# Reshaping an antibody against redox-active disulfide protein 2

The surface our antibody covered on bacterial redox-active disulfide protein 2 was a short, alanine-rich helix, the loops around it and the neighbouring strands. The binder was an Fv with a heavy chain (HC) and a light chain (LC), numbered sequentially along each chain. Below, residues without a chain label belong to the target.

Target sequence: MLIEVFGPGCAKCETLLRNAKAAVEQSGGDHAVVKISDYAAMAARGILSTPALAIDGQLKFQGKVASPTEILDLIKA

Starting antibody: VH: QVQLQQSGPELVRPGVSVKISCKGSGYTFTNGVIHWVKQSHAESLEWIGVIIPINGKANYNQKFKDKATMTVDISSSTAYLELARLTSEDSAIYYCARTGVTTVYISYWGQGTLVTVSS VL: DIVMTQTPKFLLVSAGDKVTITCKASQSIYKYLTWYQQKPGQSPKLLIYYASNRYTGVPDRFTGSGYGTDFTFTISTVQAEDLAVYFCQQLFNGPLTFGGGTKVEIK

Predicted structure:
């Protein structure tokens, strides 16, 4: 899976990125985590609030920091 | 069904400006974003920028920052592209295109607006 | 800017042939690549998003693949109505650049 973390490098954005990496490691799967911080790329994807997370191109949430457990649940769904 | 209806062709002299409209229908206009793309010939597409209708914020390709101005009017569900101080290099077809609420990619395109700058 | 190098520029093929078009990015764009079809006199239409996902209603003869910098678009058995210019576009980093296009003609 491709886990996408959107954010311009704020503290919440870095926390979400760390939580996503932790969830991927805990999943035991070979998933990738990509940070997208370019404002034009985020706007082009319709991201209105950062941080945000998408999995395989499907936006899961925006405007909050999810825990590693919440992200792991989204990966396993 | 989603439609993006653009204004008709423009024939203008060098040095003037033109404002192209793009009216969205078949969806809630604030659910998604509008891209603008220039096609100067059959094999040349250039991304001008993207505008977010819900807040009016725009992100431009640096190449077009001094040429293009993108705006929206939520009440009429219409996006606009204004091109300033036109030259022959601005002659092209200009498209608006949309990213939907459940997707993170461009899925719908307007029919295009031909702009011809004649000397 | 991320440069998208699209090859070939032009293909002349017979109906039933396999068409292969490539796009190479100047840096990794992961899988943030789209493919569009533009038939004569028409606006572009989305065919493939995220490198390999067919958009709704796109026939299964159109496929895409790739990750990182090297991407491939294939028409398995080209048909007369597939006469068009095909473009890739990266959606990873602004400006959101297009490839130079591939004109496909059917003899």
């Amino acid at each position: 899976m491709l886990i996408e973390v959107f954010g311009p490098g704020c503290a919440k954005c870095e926390t979400l990125l760390r939580n996503a990496k932790a969830a991927v490691e805990q999943s035991g799967g070979d998933h990738a985590v990509v940070k997208i911080s370019d404002y034009a790329a985020m706007a082009a994807r319709g991201i209105l609030s950062t941080p945000a997370l998408a999995i395989d191109g499907q936006l899961k949430f925006q405007g909050k920091v999810a825990s590693p457990t919440e992200i792991l649940d989204l990966i396993k769904a | 069904q989603v439609q993006l209806q653009q204004s008709g062709p423009e024939l203008v002299r060098p040095g003037v400006s033109v404002k192209i409209s793009c009216k969205g229908s078949g969806y809630t206009f604030t659910n998604g974003v509008i891209h603008w793309v220039k096609q100067s010939h059959a094999e040349s597409l250039e991304w001008i920028g993207v505008i977010i209708p819900i807040n009016g914020k725009a992100n431009y390709n640096q190449k077009f920052k001094d040429k293009a101005t993108m705006t929206v009017d939520i009440s009429s569900s219409t996006a606009y592209l204004e091109l300033a101080r036109l030259t022959s290099e601005d002659s092209a077809i200009y498209y608006c295109a949309r990213t939907g609420v459940t997707t993170v990619y461009i899925s719908y395109w307007g029919q295009g607006t031909l702009v011809t700058v004649s000397s | 800017d991320i440069v998208m190098t699209q090859t070939p520029k032009f293909l002349l093929v017979s109906a039933g042939d396999k068409v292969t078009i490539t796009c190479k990015a100047s840096q990794s764009i992961y899988k943030y690549l789209t493919w569009y079809q533009q038939k004569p006199g028409q606006s572009p239409k989305l065919l493939i998003y995220y490198a390999s996902n067919r958009y709704t209603g796109v026939p299964d003869r159109f496929t895409g693949s790739g990750y990182g910098t090297d991407f491939t678009f294939t028409i398995s058995t080209v048909q007369a109505e597939d006469l068009a210019v095909y473009f890739c576009q990266q959606l990873f980093n602004g400006p959101l650049t297009f490839g130079g296009g591939t004109k496909v003609e059917i003899k």

At the outset, the HC lay over Ala40, Ala43, Ala44 and Leu48, the LC reached Leu2, Glu4, Val34, Ile36, Asp38 and Asp56, and both met Arg45 and Gly57. Every structure and every effect on binding was inferred by computation, not measured. In each round, a script changed the incumbent, the best design so far.

## LC Y30F

LC Y30F was predicted to leave binding about the same. Phenylalanine rested on Val34 as tyrosine had, suggesting that the hydroxyl added little. The salt bridge from LC Lys31 to Asp56 disappeared without evident cost. The starting design remained the incumbent.

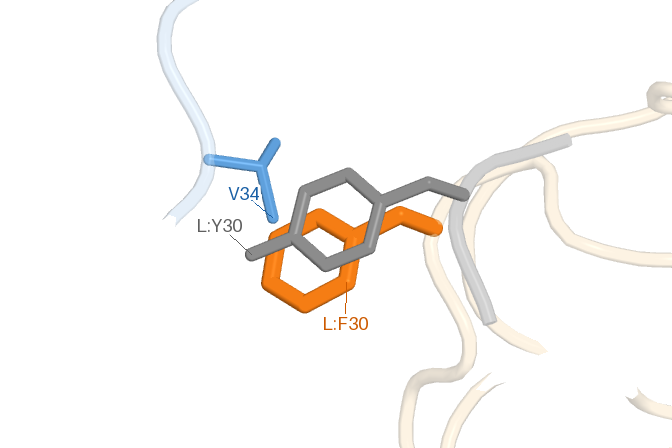
LC Y30F beside Val34, with the old side chain gray, the new one orange and target residues blue. The close-ups each come from a single predicted structure, whose polar contacts are dashed; some don't hold up in repeat predictions, and the text doesn't count them.

## HC V33M and LC Y32I

Together, HC V33M and LC Y32I were predicted to improve binding, and both were carried forward. In CDR-H1, methionine traded valine's contact with Ala44 for Gly46 and Leu48. In CDR-L1, isoleucine still touched Leu2 and Glu4 but gave up Ile36, Arg45 and a hydrogen bond to Glu4.

Meanwhile, the HC Val104 backbone gained hydrogen bonds to Arg45 and Gly57, and LC Tyr50 reached Leu2. Removing a bulky ring may have let the neighbours settle closer, though this round could not separate the changes.

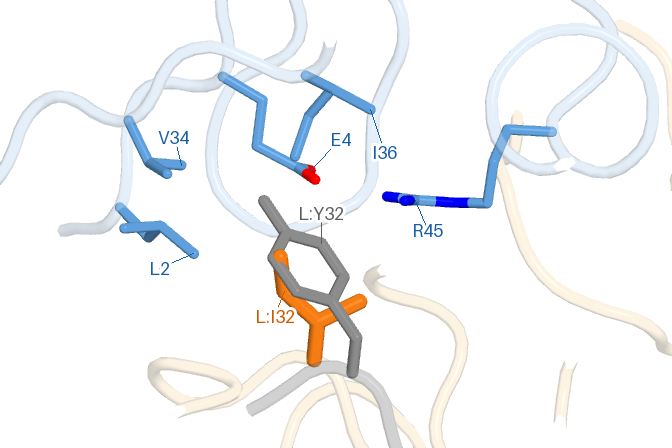
LC Y32I with Leu2, Glu4, Val34, Ile36 and Arg45.

## HC T99V/V104T

HC T99V/V104T, both in CDR-H3, was predicted to strengthen binding and became the incumbent. HC Val99 stayed against Arg45 but lost threonine's hydrogen bond to the Ala44 backbone. HC Thr104 kept the backbone bonds to Arg45 and Gly57 and added a side-chain bond to the Gly57 backbone. The hydroxyl had effectively moved between two sites, perhaps to a better-placed partner.

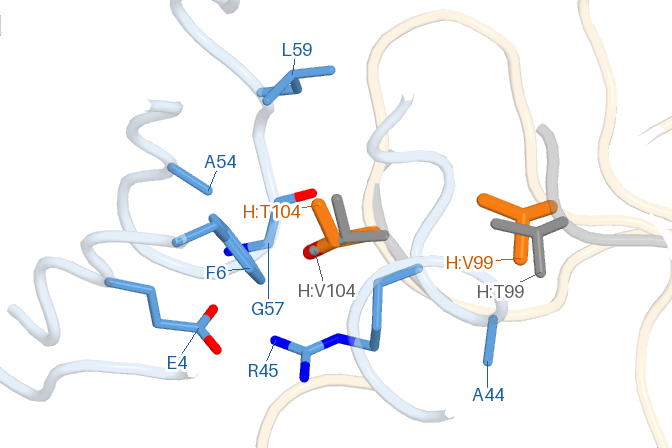
HC T99V/V104T with target residues including Ala44, Arg45 and Gly57.

## LC K31H

LC K31H was predicted to impair binding sharply and was dropped. Histidine still touched Leu2, but the salt bridge to Asp56 was gone, and LC Tyr30 lost Leu2. Shorter and mostly uncharged, histidine is a poor substitute for lysine beside an aspartate. Yet that bridge had vanished harmlessly in the first round, so its loss was probably only part of the story.

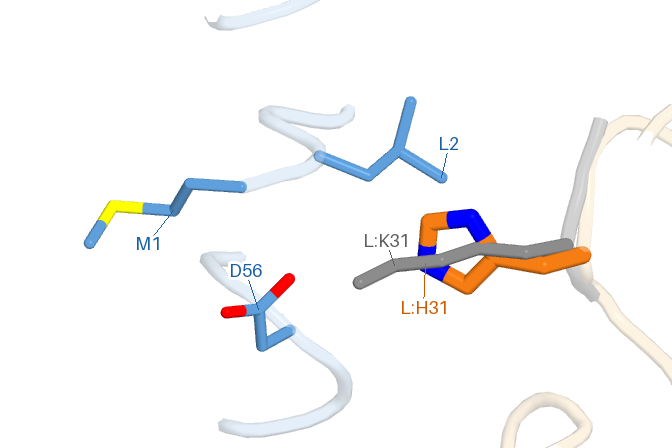
LC K31H near Met1, Leu2 and Asp56.

## HC V50L and LC F92L

Combining HC V50L with LC F92L was predicted to weaken binding greatly, so the incumbent stayed. HC Leu50 covered Ala43 and Ala44 as valine had. In CDR-L3, LC Leu92 only grazed Ile36, where phenylalanine had packed, and LC Asn93 lost Asp38. The missing ring was a plausible cause, but neither change was tested alone.

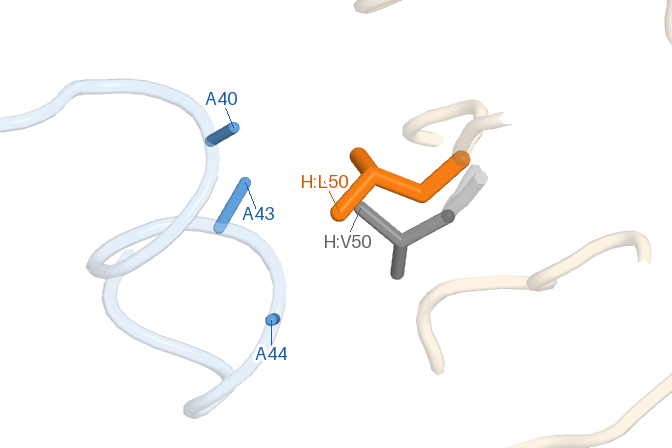
HC V50L facing Ala40, Ala43 and Ala44.

## HC N59L/Y105S

Binding was predicted to weaken with HC N59L/Y105S, and the pair was set aside. HC Leu59 added Tyr39 to the existing Ala40 contact, whereas HC Ser105 lost tyrosine's hold on Gly57. Contacts along the helix shuffled, and HC His35 lost its hydrogen bond to the Ala44 backbone. The added hydrophobic contacts apparently did not offset the losses.

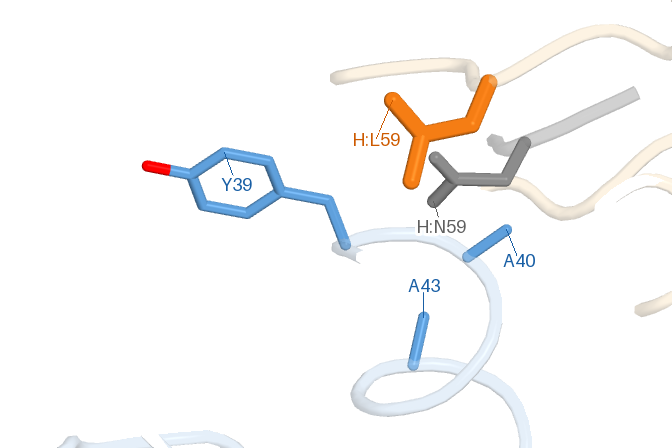
HC N59L with Tyr39, Ala40 and Ala43.

## HC I54F and LC Y30G

HC I54F with LC Y30G was predicted to impair binding severely and was discarded. HC Ile54 had only brushed Leu48, and phenylalanine found no steady partner. Glycine removed LC Tyr30's packing on Leu2 and Val34. LC Lys31 and LC Ile32 also let go of Leu2, and the Asp56 salt bridge broke, hinting that the ring had helped seat the whole loop.

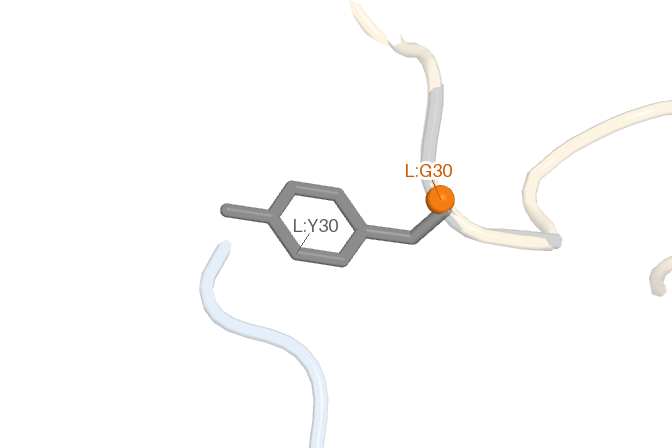
LC Y30G, with the old binder laid onto the new pose and no target residue close enough to draw.

## LC Y30R/K31A

LC Y30R/K31A was predicted to weaken binding substantially and went no further. Arginine kept Val34 but not Leu2. Alanine could not pair with Asp56 and scarcely reached Leu2, which LC Ile32 also lost. Moving the positive charge along by one position seemed a poor replacement for covering that hydrophobic side chain.

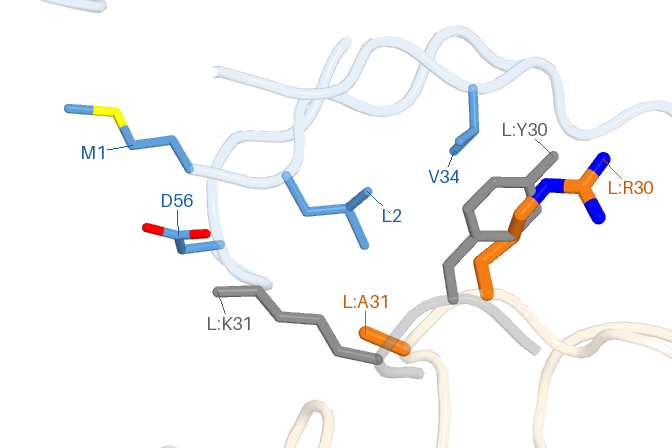
LC Y30R/K31A with Met1, Leu2, Val34 and Asp56.

## HC T104R and LC N93D

HC T104R plus LC N93D was predicted to make little difference to binding, and the incumbent stood. Arginine gave up threonine's hydrogen bonds to Arg45 and Gly57, but lay against Arg45 and Leu59 and bonded to the Gly46 backbone. LC Asp93 placed a like charge beside Asp38. New contacts, including a bond from HC Tyr105 to Arg45, may have balanced these costs.

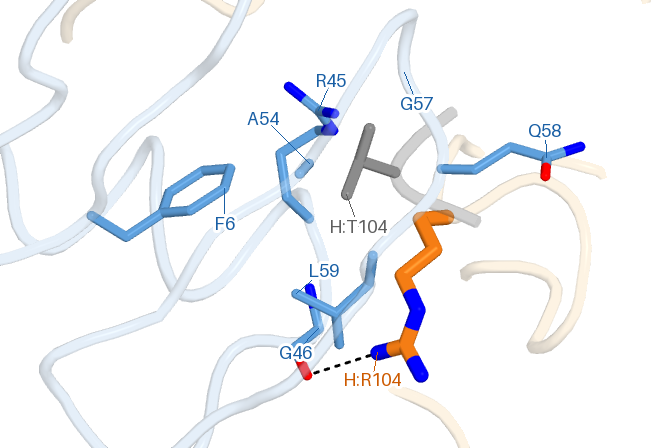
HC T104R with target residues including Arg45, Gly46, Gly57 and Leu59.

## HC I52L and LC Y50P

With HC I52L and LC Y50P, binding was predicted to hold steady, and neither was kept. HC Leu52 added Leu48 to its Ala43 contact. In CDR-L2, proline retained only Leu2, losing tyrosine's other packing and its hydrogen bonds to Glu4 and Arg45. HC Tyr105 picked up bonds to those same two residues, so one tyrosine may have covered for another. The Asp56 salt bridge and two CDR-L1 contacts with Leu2 also went, with no net penalty.

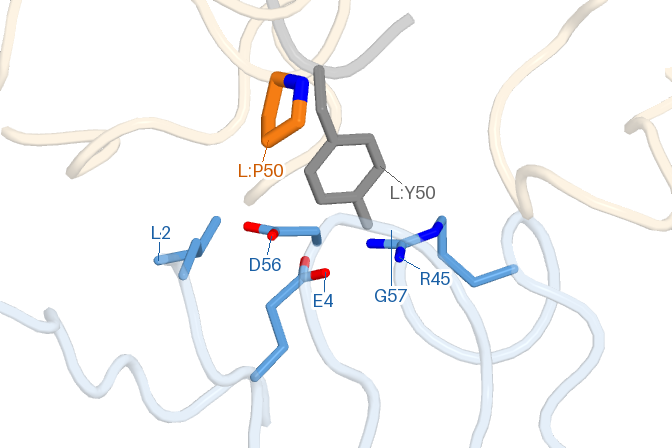
LC Y50P with Leu2, Glu4, Arg45, Asp56 and Gly57.

## HC V50N/T103N

HC V50N/T103N was predicted to leave binding essentially unchanged and was not adopted. HC Asn50 exchanged packing on Ala43 and Ala44 for a hydrogen bond to the Ala40 backbone, while HC Asn103 lost what had been only glancing contacts. Hydrogen bonds to Ala44, Arg45 and Leu59 disappeared, perhaps offset by fresh packing on Tyr39, Ala40 and Ala43.

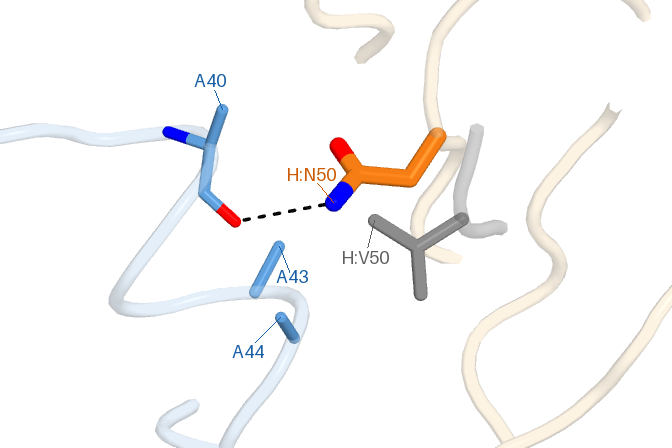
HC V50N beside Ala40, Ala43 and Ala44.

## LC F92D

On its own, LC F92D was predicted to impair binding, leaving the incumbent in place. Aspartate hardly touched Ile36, and a new bond from HC Tyr105 to Gln58 did not compensate. A short, charged group is ill suited to covering isoleucine. Like the earlier leucine variant, this suggested that the position needed the ring's reach.

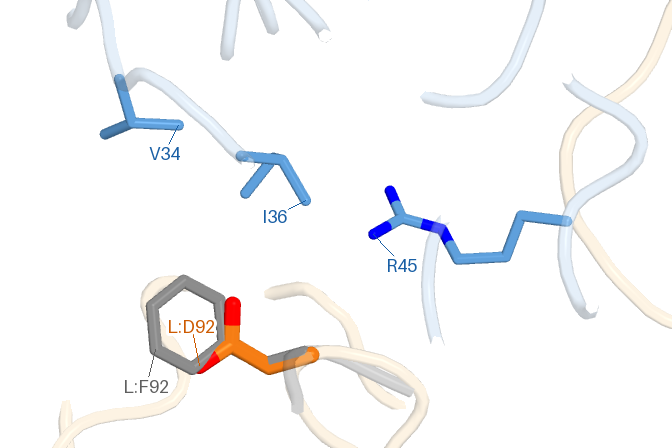
LC F92D near Val34, Ile36 and Arg45.

## LC I32Y/N93G

LC I32Y/N93G was predicted to weaken binding markedly and was rejected. The restored tyrosine recovered Ile36, Arg45 and its hydrogen bond to Glu4, but LC Tyr30 lost Leu2, and glycine made only faint contact with Asp38. Either crowding by the ring or a looser CDR-L3 could have been responsible.

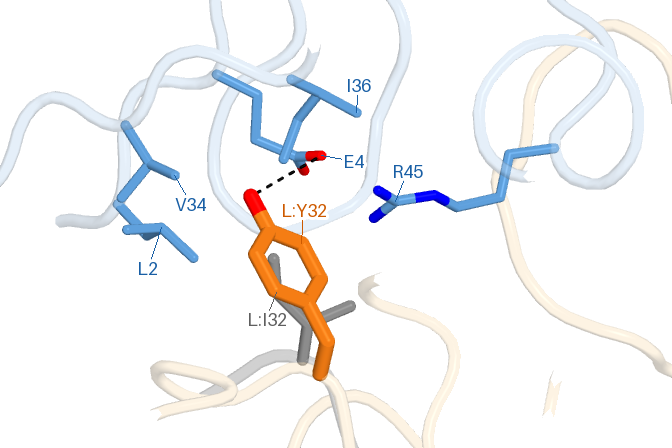
LC I32Y with Leu2, Glu4, Val34, Ile36 and Arg45.

## HC I52M and LC L91G

HC I52M with LC L91G was predicted to impair binding heavily, and neither change survived. Methionine met Ala43 just as isoleucine had. Glycine, however, lost the backbone hydrogen bond from LC Leu91 to Arg45. Because glycine has the same backbone atoms, I inferred that leucine's side chain had helped position them, although the change was not isolated.

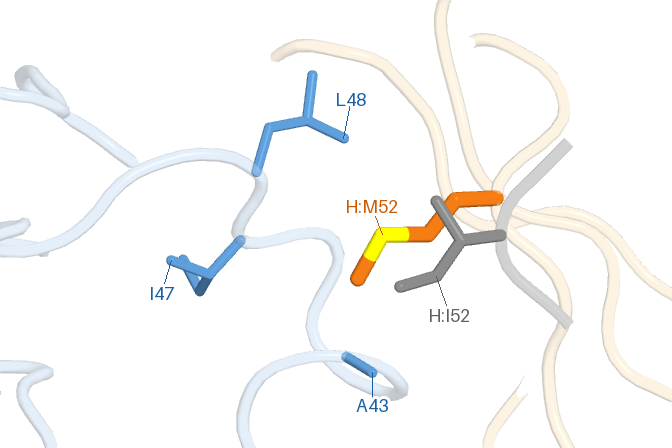
HC I52M beside Ala43, Ile47 and Leu48.

## HC M33V

HC M33V, a return to the original residue, was predicted to improve binding and became the incumbent. Valine kept Gly46 and released Leu48, which HC Ile52 took up, while HC Tyr105 bonded to Gln58. The shorter side chain may have left its neighbour more room. This pointed to LC Y32I as the likelier source of the second round's gain, though CDR-H3 had changed since.

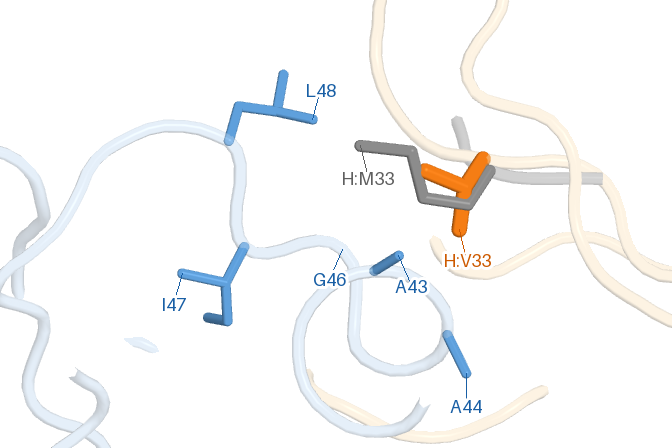
HC M33V with Ala43, Ala44, Gly46, Ile47 and Leu48.

## LC N93K/G94S

LC N93K/G94S was predicted to have little effect on binding, and the incumbent remained. Lysine only skimmed Asp38, where asparagine had packed, and formed no salt bridge. Serine preserved glycine's backbone hydrogen bond to Asp38, an interaction that needs no side chain.

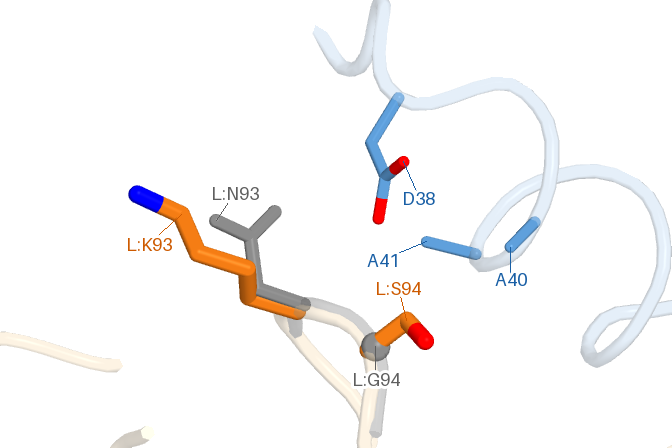
LC N93K/G94S near Asp38, Ala40 and Ala41.

## LC N93K

Alone, LC N93K was predicted to leave binding much as it was, and it was not retained. Lysine again made only passing contact with Asp38 and Ala41. A nearby opposite charge offered no evident benefit, presumably because the two never paired.

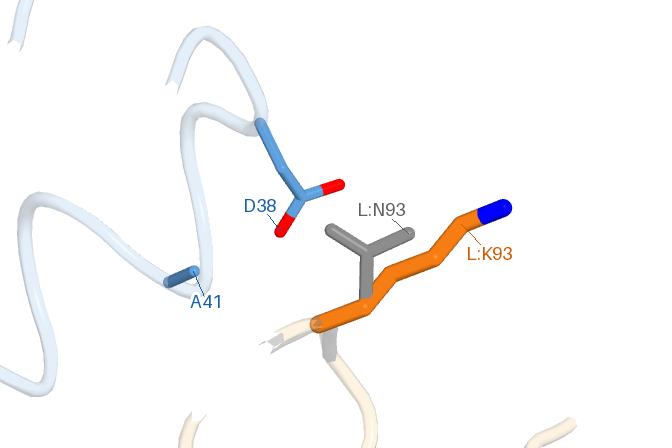
LC N93K with Asp38 and Ala41.

## What the target asked of a binder

The best design carried HC T99V/V104T and LC Y32I. It was predicted to bind far more strongly than the start, with a confidently modelled interface.

Final antibody: VH: QVQLQQSGPELVRPGVSVKISCKGSGYTFTNGVIHWVKQSHAESLEWIGVIIPINGKANYNQKFKDKATMTVDISSSTAYLELARLTSEDSAIYYCARVGVTTTYISYWGQGTLVTVSS VL: DIVMTQTPKFLLVSAGDKVTITCKASQSIYKILTWYQQKPGQSPKLLIYYASNRYTGVPDRFTGSGYGTDFTFTISTVQAEDLAVYFCQQLFNGPLTFGGGTKVEIK

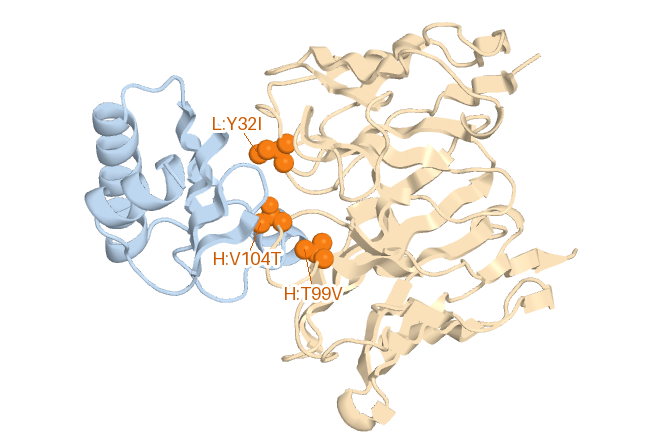
The final complex, with the target pale blue, the binder pale orange and side chains that differ from the start as orange spheres.

At the centre, the predictions favored surrounding Arg45 with packing and hydrogen bonds from LC Leu91, LC Tyr50 and HC Thr104, with HC Val99 alongside. HC Thr104 also bonded to the Gly57 backbone, though the two CDR-H3 changes shared the credit. Over the helix and its following loop, HC His35, HC Val50 and HC Ile52 supplied the cover, and compact valine was preferred to methionine at HC 33.

On the strands, the predictions favored an aromatic ring at LC 30 over Leu2 and Val34, lysine at LC 31 between Leu2 and Asp56, probably isoleucine at LC 32, and phenylalanine at LC 92 against Ile36. Asp38 was held by the LC Gly94 backbone, and charge at LC 93 brought no gain.

The clearest things to avoid were histidine at LC 31 and aspartate at LC 92. Glycine at LC 30, 91 or 93 also accompanied large predicted losses, though always alongside another change.